Target, profilin from Rhabditida: MSGWNAYIDNLMSSSDGIKKAAIIGYPDASVWAHSEGAALFNVIEPELKKFASLFDNINAVPSTGADLEGIHYIVPRIDENLIFGKKDKSGFFAAKTKSVILIAIYEGENAVGSEVRSAVEKLAEYLTDSGY

Starting minibinder: SLSEKEREIMRKQREKAMKKEPKRLKRFLRRQAARMNGEEEVDENAEVSEEEIERIMLTDSYRIFLEMNGIPYAPEMEEAMKRHQ

Co-folded model of the target and the binder:
């Protein structure tokens, strides 16, 4: 059944600025769900494996940046288990729980980014409380 | 087919959700309706019919939406959900 698609739906409904989303397993980077249709998250398996490994040494990530969908993002900020990437007017927030990494790609100004961060952190907290 | 008691429970639950998270609920319903209709894009101005809303409210996605937003999910809804899956 599409239970993990429900979390994608909830991320996508949290802000008009969220354009794509994915949930991948940690540490194996297996794809558990991703947005589809016009909001298709372009799965690039070698890239996602590298992306998941960023959480193994998160303090180093601001110096290297991050790649998603073939796009390179600078990483101006990290927090415990959270990576913020930025490219022009687009960005992402990614949060790691014990079992998964949540990724939301958005477009918009700082206020939109704050809304997206809140949505990603809220889902991460919910999944953590559910044992993931 | 939903009973009148089930419809009343759904109406009250939807009312609580609309008071607490009106923008998120409207976006959620529009996205779910588009998904049910096989549409690739979500029309942000689309009206979601009462029939569509009732079908959406019987899904796991809706239960998760309520839980994530701190809105109680009536136990009676789980039985209805099983009957209508």
């Amino acid at each position: 059944m599409s239970g993990w698609n429900a979390y994608i739906d909830n991320l996508m409904s949290s802000s008009d600025g969220i354009k794509k989303a994915a949930i991948i397993g940690y540490p194996d980077a297996s794809v558990w769900a991703h947005s589809e249709g016009a909001a298709l998250f372009n799965v690039i398996e070698p890239e996602l494996k590298k992306f998941a490994s960023l959480f193994d040494n998160i303090n180093a990530v601001p110096s290297t940046g991050a790649d998603l969908e073939g796009i390179h993002y600078i990483v101006p900020r990290i927090d415990e288990n959270l990576i913020f990437g930025k490219k022009d007017k687009s960005g992402f927030f990614a949060a790691k729980t014990k079992s998964v990494i949540l990724i939301a790609i958005y477009e918009g100004e700082n206020a939109v980014g704050s809304e997206v961060r809140s949505a990603v952190e809220k889902l991460a907290e919910y999944l953590t409380d559910s044992g993931y | 087919s939903l009973s009148e008691k089930e419809r009343e429970i759904m109406r009250k639950q939807r009312e609580k959700a609309m008071k607490k998270e009106p923008k998120r609920l409207k976006r959620f319903l529009r996205r779910q309706a588009a998904r049910m209709n096989g549409e690739e894009e979500v029309d942000e101005n689309a009206e979601v019919s009462e029939e569509e809303i009732e079908r959406i409210m019987l899904t796991d996605s809706y239960r998760i939406f309520l839980e994530m937003n701190g809105i109680p999910y009536a136990p009676e809804m789980e039985e209805a959900m099983k009957r209508h899956q």

All structures and changes in binding described here were computed, not measured.

## Candidate 1: E40D

E40D shortened binder Glu40, a loop residue that only grazed target Gly37 and Ala38. Summary for E40D: a predicted neutral change, so the parent sequence (the best design so far) was kept. Asp40 brushed the same residues and target Glu36, probably too lightly for side-chain length to matter.

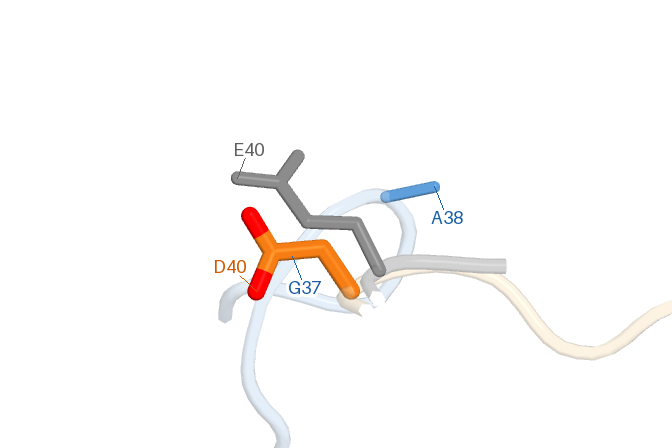
E40D near target Gly37 and Ala38, with the old side chain gray, the new one orange and target residues blue. In every panel, a dashed line is a polar contact in that particular model; a bond that most other predictions lack is treated as absent in the text.

## Candidate 2: M68T

M68T replaced binder Met68 in helix 4, which lay against target Asn10, Leu123 and Tyr126. Honestly, the M68T mutant looked like a wash in the predictions, and it was not kept. Thr68 lost Leu123 but still met Tyr126 and hydrogen-bonded to Asn10. The polar contact may have offset the lost hydrophobic one.

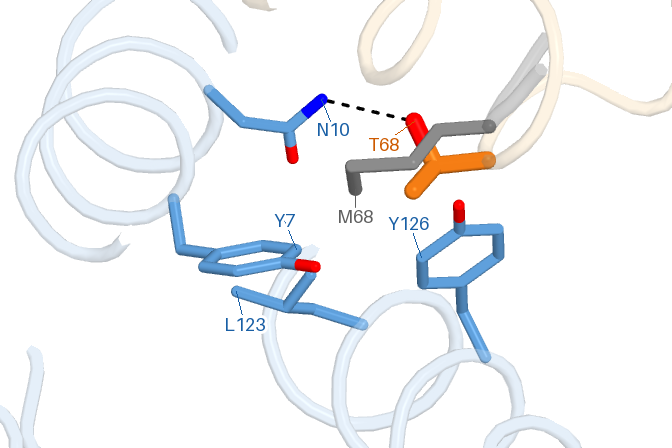
M68T with target Tyr7, Asn10, Leu123 and Tyr126.

## Candidate 3: E40G/I64N

E40G/I64N changed both the binder's peripheral Glu40 and its Ile64, which rested on target Tyr7 from helix 4. With both in place, the binder was predicted to fall far short of the parent sequence. No reliable bound arrangement emerged, so contacts could not be assigned. Asparagine, polar and a poor helix former, may have unsettled helix 4, but its effect could not be separated from that of the glycine.

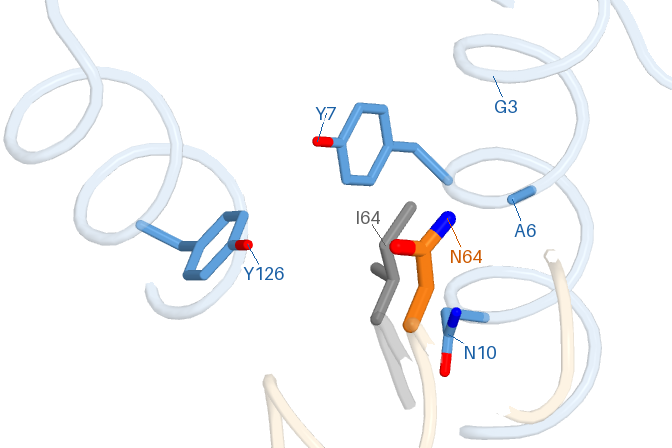
I64N with target Ala6, Tyr7, Asn10 and Tyr126.

## Candidate 4: I64T

I64T put a smaller, partly polar residue where binder Ile64 met target Tyr7. The I64T variant was predicted to bind about as well as the parent sequence, which stood. Thr64 lay against target Ala6 and Tyr7, and binder Met68 also reached Tyr7. Threonine's branched shape and methyl group probably preserved enough of the fit.

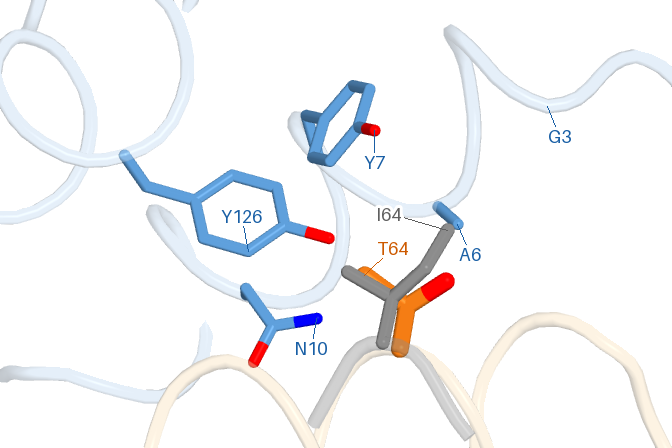
I64T with target Ala6, Tyr7, Asn10 and Tyr126.

## Candidate 5: N69I

N69I removed the amide through which binder Asn69, in helix 4, hydrogen-bonded to target Lys122. Summary for N69I: neutral by prediction, and not carried forward. Ile69 only skimmed Lys122. The hydrogen bond therefore seemed to contribute little, as is common where water can satisfy the same groups.

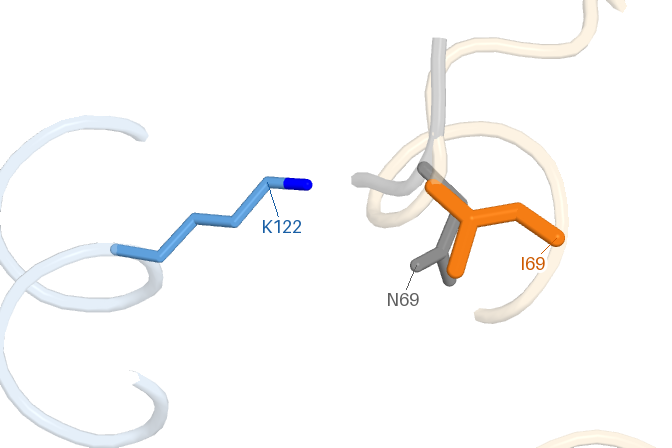
N69I beside target Lys122.

## Candidate 6: I64K

I64K swapped binder Ile64, the hydrophobic partner of target Tyr7, for a long, positively charged residue. The I64K mutant looked like a step backward in predicted binding and was dropped. Lys64 still lay on Tyr7, now joined by binder Met68, so the contacts did not explain the loss. Confining a flexible, charged side chain may have cost more than confining a compact isoleucine or threonine.

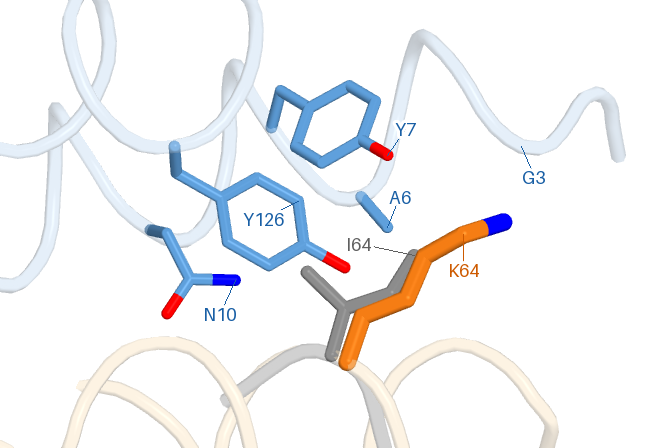
I64K with target Ala6, Tyr7, Asn10 and Tyr126.

## Candidate 7: R24A

R24A trimmed binder Arg24 in helix 2, whose positive charge sat near that of target Lys122. With R24A in place, the binder appeared to match the parent sequence in computed binding, and the substitution was not kept. Ala24 hardly reached target Ser13, while binder Arg27 gained contact with target Ser14 and binder Ser61 hydrogen-bonded to target Asp9. Removing the like charge was apparently not enough by itself.

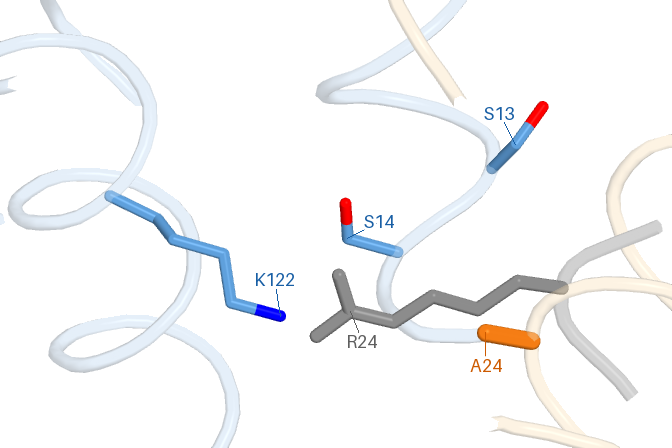
R24A with target Ser13, Ser14 and Lys122.

## Candidate 8: R24Q

R24Q exchanged the same binder arginine, close to target Lys122, for a neutral amide. The R24Q variant was predicted to bind far better and became the parent sequence.

Gln24 lightly touched target Ser13, Ser14 and Glu115. Binder Arg27 settled against target Ser14, and binder Ser61 packed against and hydrogen-bonded to target Asp9, which lost its bond to binder Gln32. Alanine had also removed the charge, with similar changes nearby, so the contacts did not fully explain so large a gain. Glutamine may have combined relief from repulsion with a length and polarity suited to the target serines.

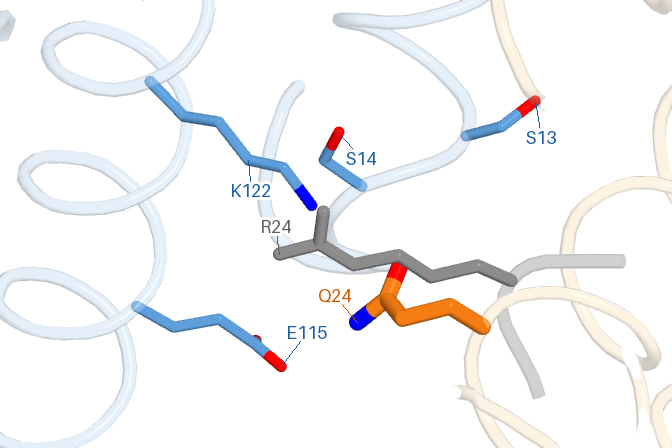
R24Q with target Ser13, Ser14, Glu115 and Lys122.

## Candidate 9: I64V/M68L

I64V/M68L altered the hydrophobic face of binder helix 4. In the parent sequence, Ile64 touched target Tyr7 and Tyr126, and Met68 touched target Asn10, Lys122, Leu123 and Tyr126. Summary for I64V/M68L: a predicted improvement, and both joined R24Q in the parent sequence.

Val64 sat against target Ala6, Tyr7 and Asn10. Leu68 covered target Asn10, Leu123 and Tyr126, and its backbone hydrogen-bonded to Lys122. More compact hydrophobic side chains may have let the helix seat better, although neither substitution was tested alone.

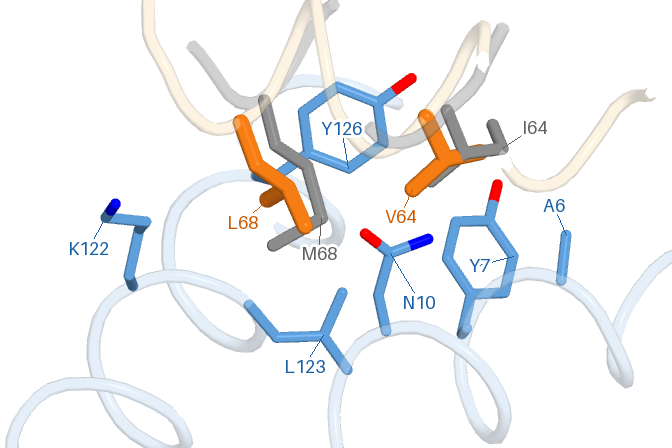
I64V/M68L with target Ala6, Tyr7, Asn10, Lys122, Leu123 and Tyr126.

## Candidate 10: Q24H

Q24H replaced binder Gln24, which now leaned on target Ser14 and hydrogen-bonded to its backbone. Honestly, the modelled Q24H mutant looked like a wash, and glutamine stayed.

His24 touched target Ser13 and Ser14 and hydrogen-bonded to Ser13 and the Asn10 backbone. Binder Arg27 gained a bond to the target Ser13 backbone but lost its packing against Ser14, and binder Val64 left target Asn10. The tie suggested that another mid-sized hydrogen-bonding residue could do glutamine's job.

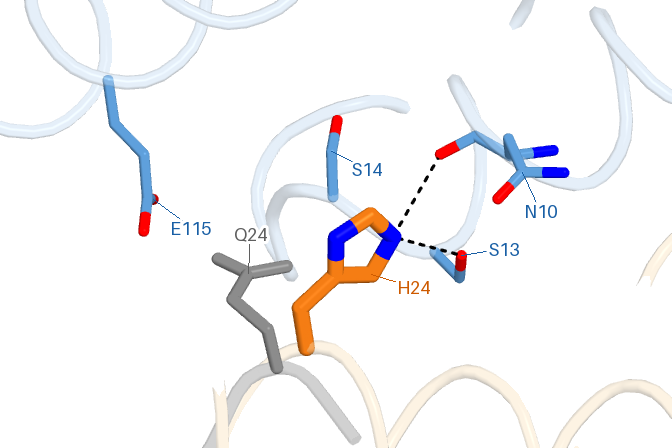
Q24H with target Asn10, Ser13, Ser14 and Glu115.

## Candidate 11: E67M/L68F

E67M/L68F changed neighbors in binder helix 4: Glu67, which lay against and hydrogen-bonded to target Tyr126, and Leu68, which covered target Asn10, Leu123 and Tyr126. With the pair in place, the binder was predicted to underperform the parent sequence by a wide margin.

Met67 touched Tyr126 without the hydrogen bond, and Phe68 met only target Lys122 and Leu123. Binder Arg27 lost a salt bridge to target Glu115, binder Phe65 took over from Val64 on target Asn10, and binder Gln32 regained its bond to target Asp9. The bulky ring, the missing hydrogen bond or both may have shifted the binder.

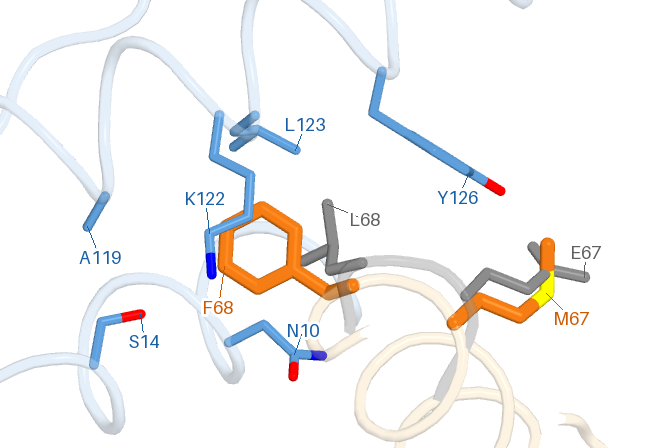
E67M/L68F with target Asn10, Lys122, Leu123 and Tyr126.

## Candidate 12: R35E

R35E reversed the charge of binder Arg35 in helix 2, which formed a salt bridge with target Asp9. The R35E variant was predicted to bind about as well as the parent sequence and was not adopted. Glu35 put a negative charge near Asp9, so the contacts alone would have suggested a loss. Water may have screened this pairing enough to make either charge tolerable.

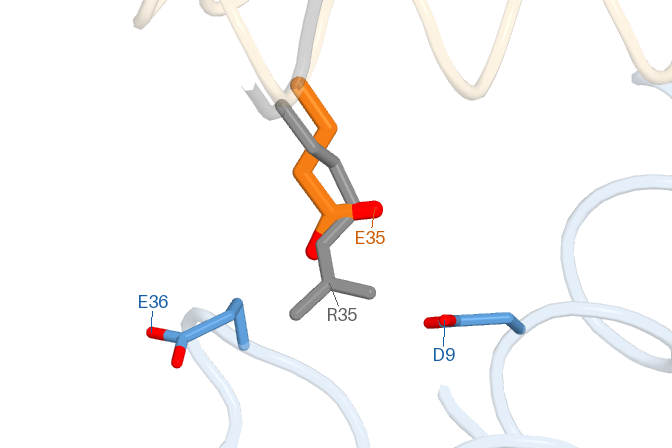
R35E with target Asp9 and Glu36.

## Candidate 13: F28P

F28P placed proline in binder helix 2, where Phe28 rested on target Ser13. Summary for F28P: a large predicted setback, and it was discarded. Pro28 scarcely reached Ser13. Binder Gln24 and Arg27 both lost their hydrogen bonds to the target Ser14 backbone, and Arg27 no longer packed there. Proline lacks the backbone NH that a helix needs, so it probably distorted the segment carrying these residues.

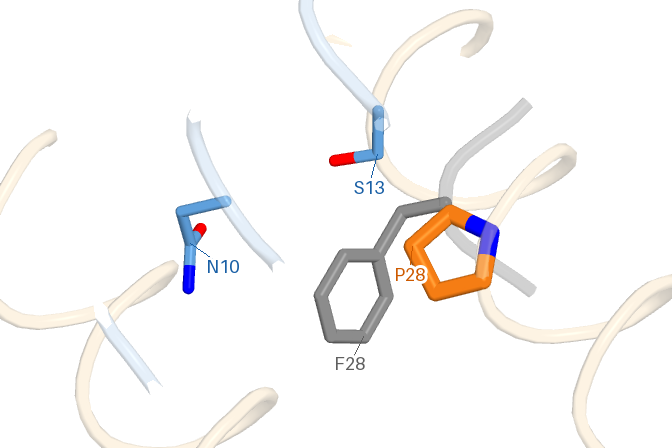
F28P with target Asn10 and Ser13.

## Candidate 14: L68A

L68A cut binder Leu68, which lay across target Asn10, Leu123 and Tyr126, down to a methyl group. The L68A mutant looked like a wash in computed binding, and leucine stayed. Ala68 touched target Lys122 and Tyr126, and binder Glu21 gained a salt bridge to Lys122. That bridge may have compensated, though the earlier threonine also suggested that bulk was optional here.

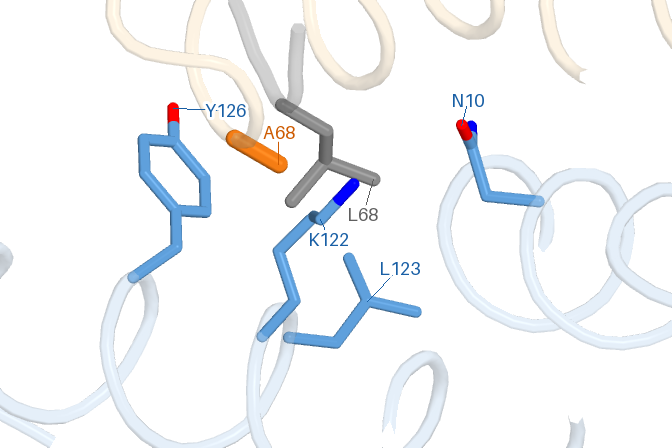
L68A with target Asn10, Lys122, Leu123 and Tyr126.

## Candidate 15: L68E

L68E put a carboxylate where binder Leu68 met target Asn10, Leu123 and Tyr126. With L68E in place, predicted binding fell far below that of the parent sequence. The binder could no longer be placed on the target with confidence. Since smaller uncharged residues had been tolerated, the likely cause was the cost of burying a charge against Leu123 and Tyr126, even with target Lys122 nearby.

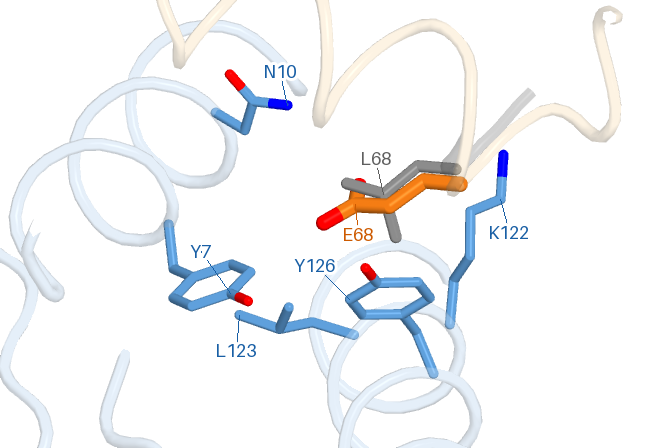
L68E with target Tyr7, Asn10, Lys122, Leu123 and Tyr126.

## Candidate 16: R27P/F28Y

R27P/F28Y changed adjacent residues in binder helix 2. Arg27 ran along target Ser13, Ser14 and Ser15, hydrogen-bonded to the Ser14 backbone and formed salt bridges with Asp16 and Glu115, while binder Phe28 touched Ser13. The R27P/F28Y variant was predicted to bind far worse and was dropped.

Pro27 made no lasting contact, whereas Tyr28 stayed on Ser13. Binder Gln24 lost its bond to the Ser14 backbone, binder Arg31 moved from target Met12 toward the serines, and binder Ser61 left target Ala6. Helix distortion by proline was a plausible cause, but a contribution from tyrosine could not be excluded.

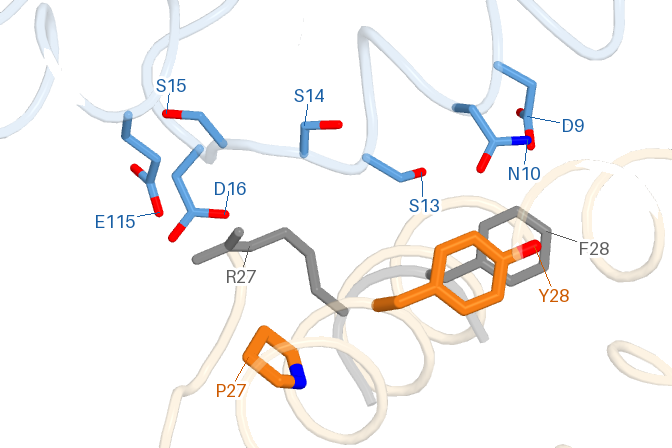
R27P/F28Y with target Ser13, Ser14, Ser15, Asp16 and Glu115.

## Candidate 17: F28L

F28L exchanged the ring of binder Phe28, on target Ser13, for a smaller aliphatic side chain. Summary for F28L: a predicted improvement, carried into the parent sequence.

Leu28 reached target Asp9 as well as Ser13. Binder Gln24 now lay against Ser13, trading its bond to the Ser14 backbone for bonds to Ser13 and the target Asn10 backbone. Packing was lost between binder Arg27 and Ser14, and between binder Val64 and Asn10. Leucine, a good helix former unlike proline, may have fitted this surface more closely than the ring.

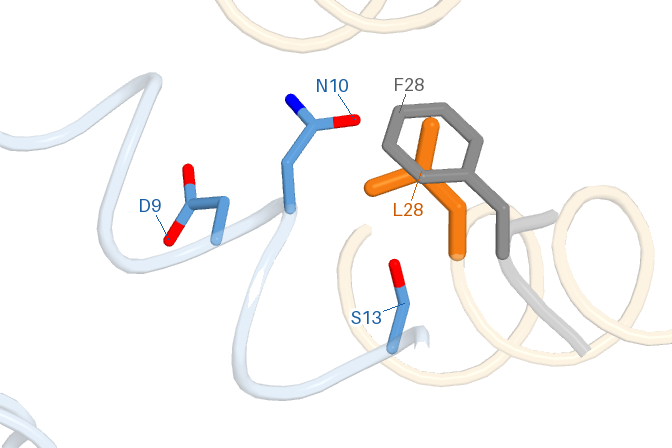
F28L with target Asp9, Asn10 and Ser13.

## Candidate 18: R27T

R27T shortened binder Arg27, which hydrogen-bonded to the backbone of target Ser13 and Ser14, lay along Ser13, Ser15 and Asp16, and paired with the charges of Asp16 and Glu115. Honestly, the R27T mutant looked like a wash in the predictions, and arginine was retained.

Thr27 touched only Ser13, and binder Gln24 lost a hydrogen bond to Ser14. Binder Lys23 formed a salt bridge with target Glu115, perhaps making up part of the loss. Arginine's extensive contacts seemed to overstate its importance.

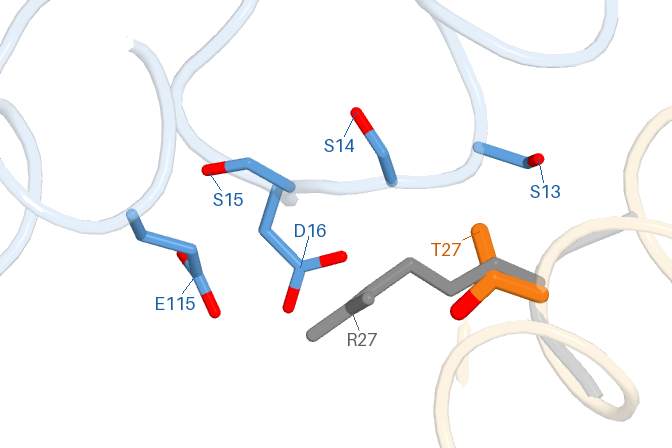
R27T with target Ser13, Ser14, Ser15, Asp16 and Glu115.

## Final design and target preferences

The best design carried R24Q/F28L/I64V/M68L. It was predicted to bind far better than the starting minibinder, with a confidently modelled interface.

Final sequence: SLSEKEREIMRKQREKAMKKEPKQLKRLLRRQAARMNGEEEVDENAEVSEEEIERIMLTDSYRVFLELNGIPYAPEMEEAMKRHQ

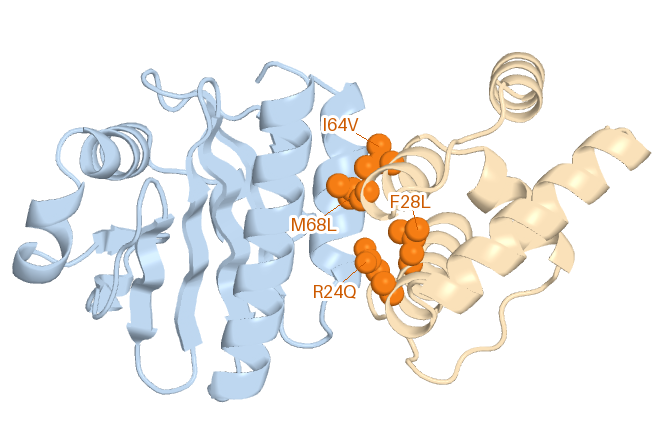
The final complex, with the target pale blue, the binder pale orange and the R24Q/F28L/I64V/M68L side chains as orange spheres.

The predictions favored a binder with helix 2 laid along the target's polar stretch from Asp9 to Asp16. Binder position 24 did best with a mid-sized hydrogen-bonding residue, glutamine or histidine, facing target Asn10, Ser13 and Ser14. Position 28 did best with leucine against target Asp9 and Ser13.

On binder helix 4, they favored compact, uncharged side chains: valine at 64 against target Ala6 and Tyr7, together with leucine at 68 against target Asn10, Leu123 and Tyr126. Threonine was tolerated at either position, as was alanine at 68. Binder Arg31, Ser61 and Glu67 also lined the interface but were never changed alone, while the polar contacts of binder Arg27, Arg35 and Asn69 were individually replaceable.

The predictions argued against lysine at 64, glutamate at 68 and proline within helix 2. Asparagine at 64, methionine at 67 and phenylalanine at 68 also warranted caution, although each was seen only alongside another substitution.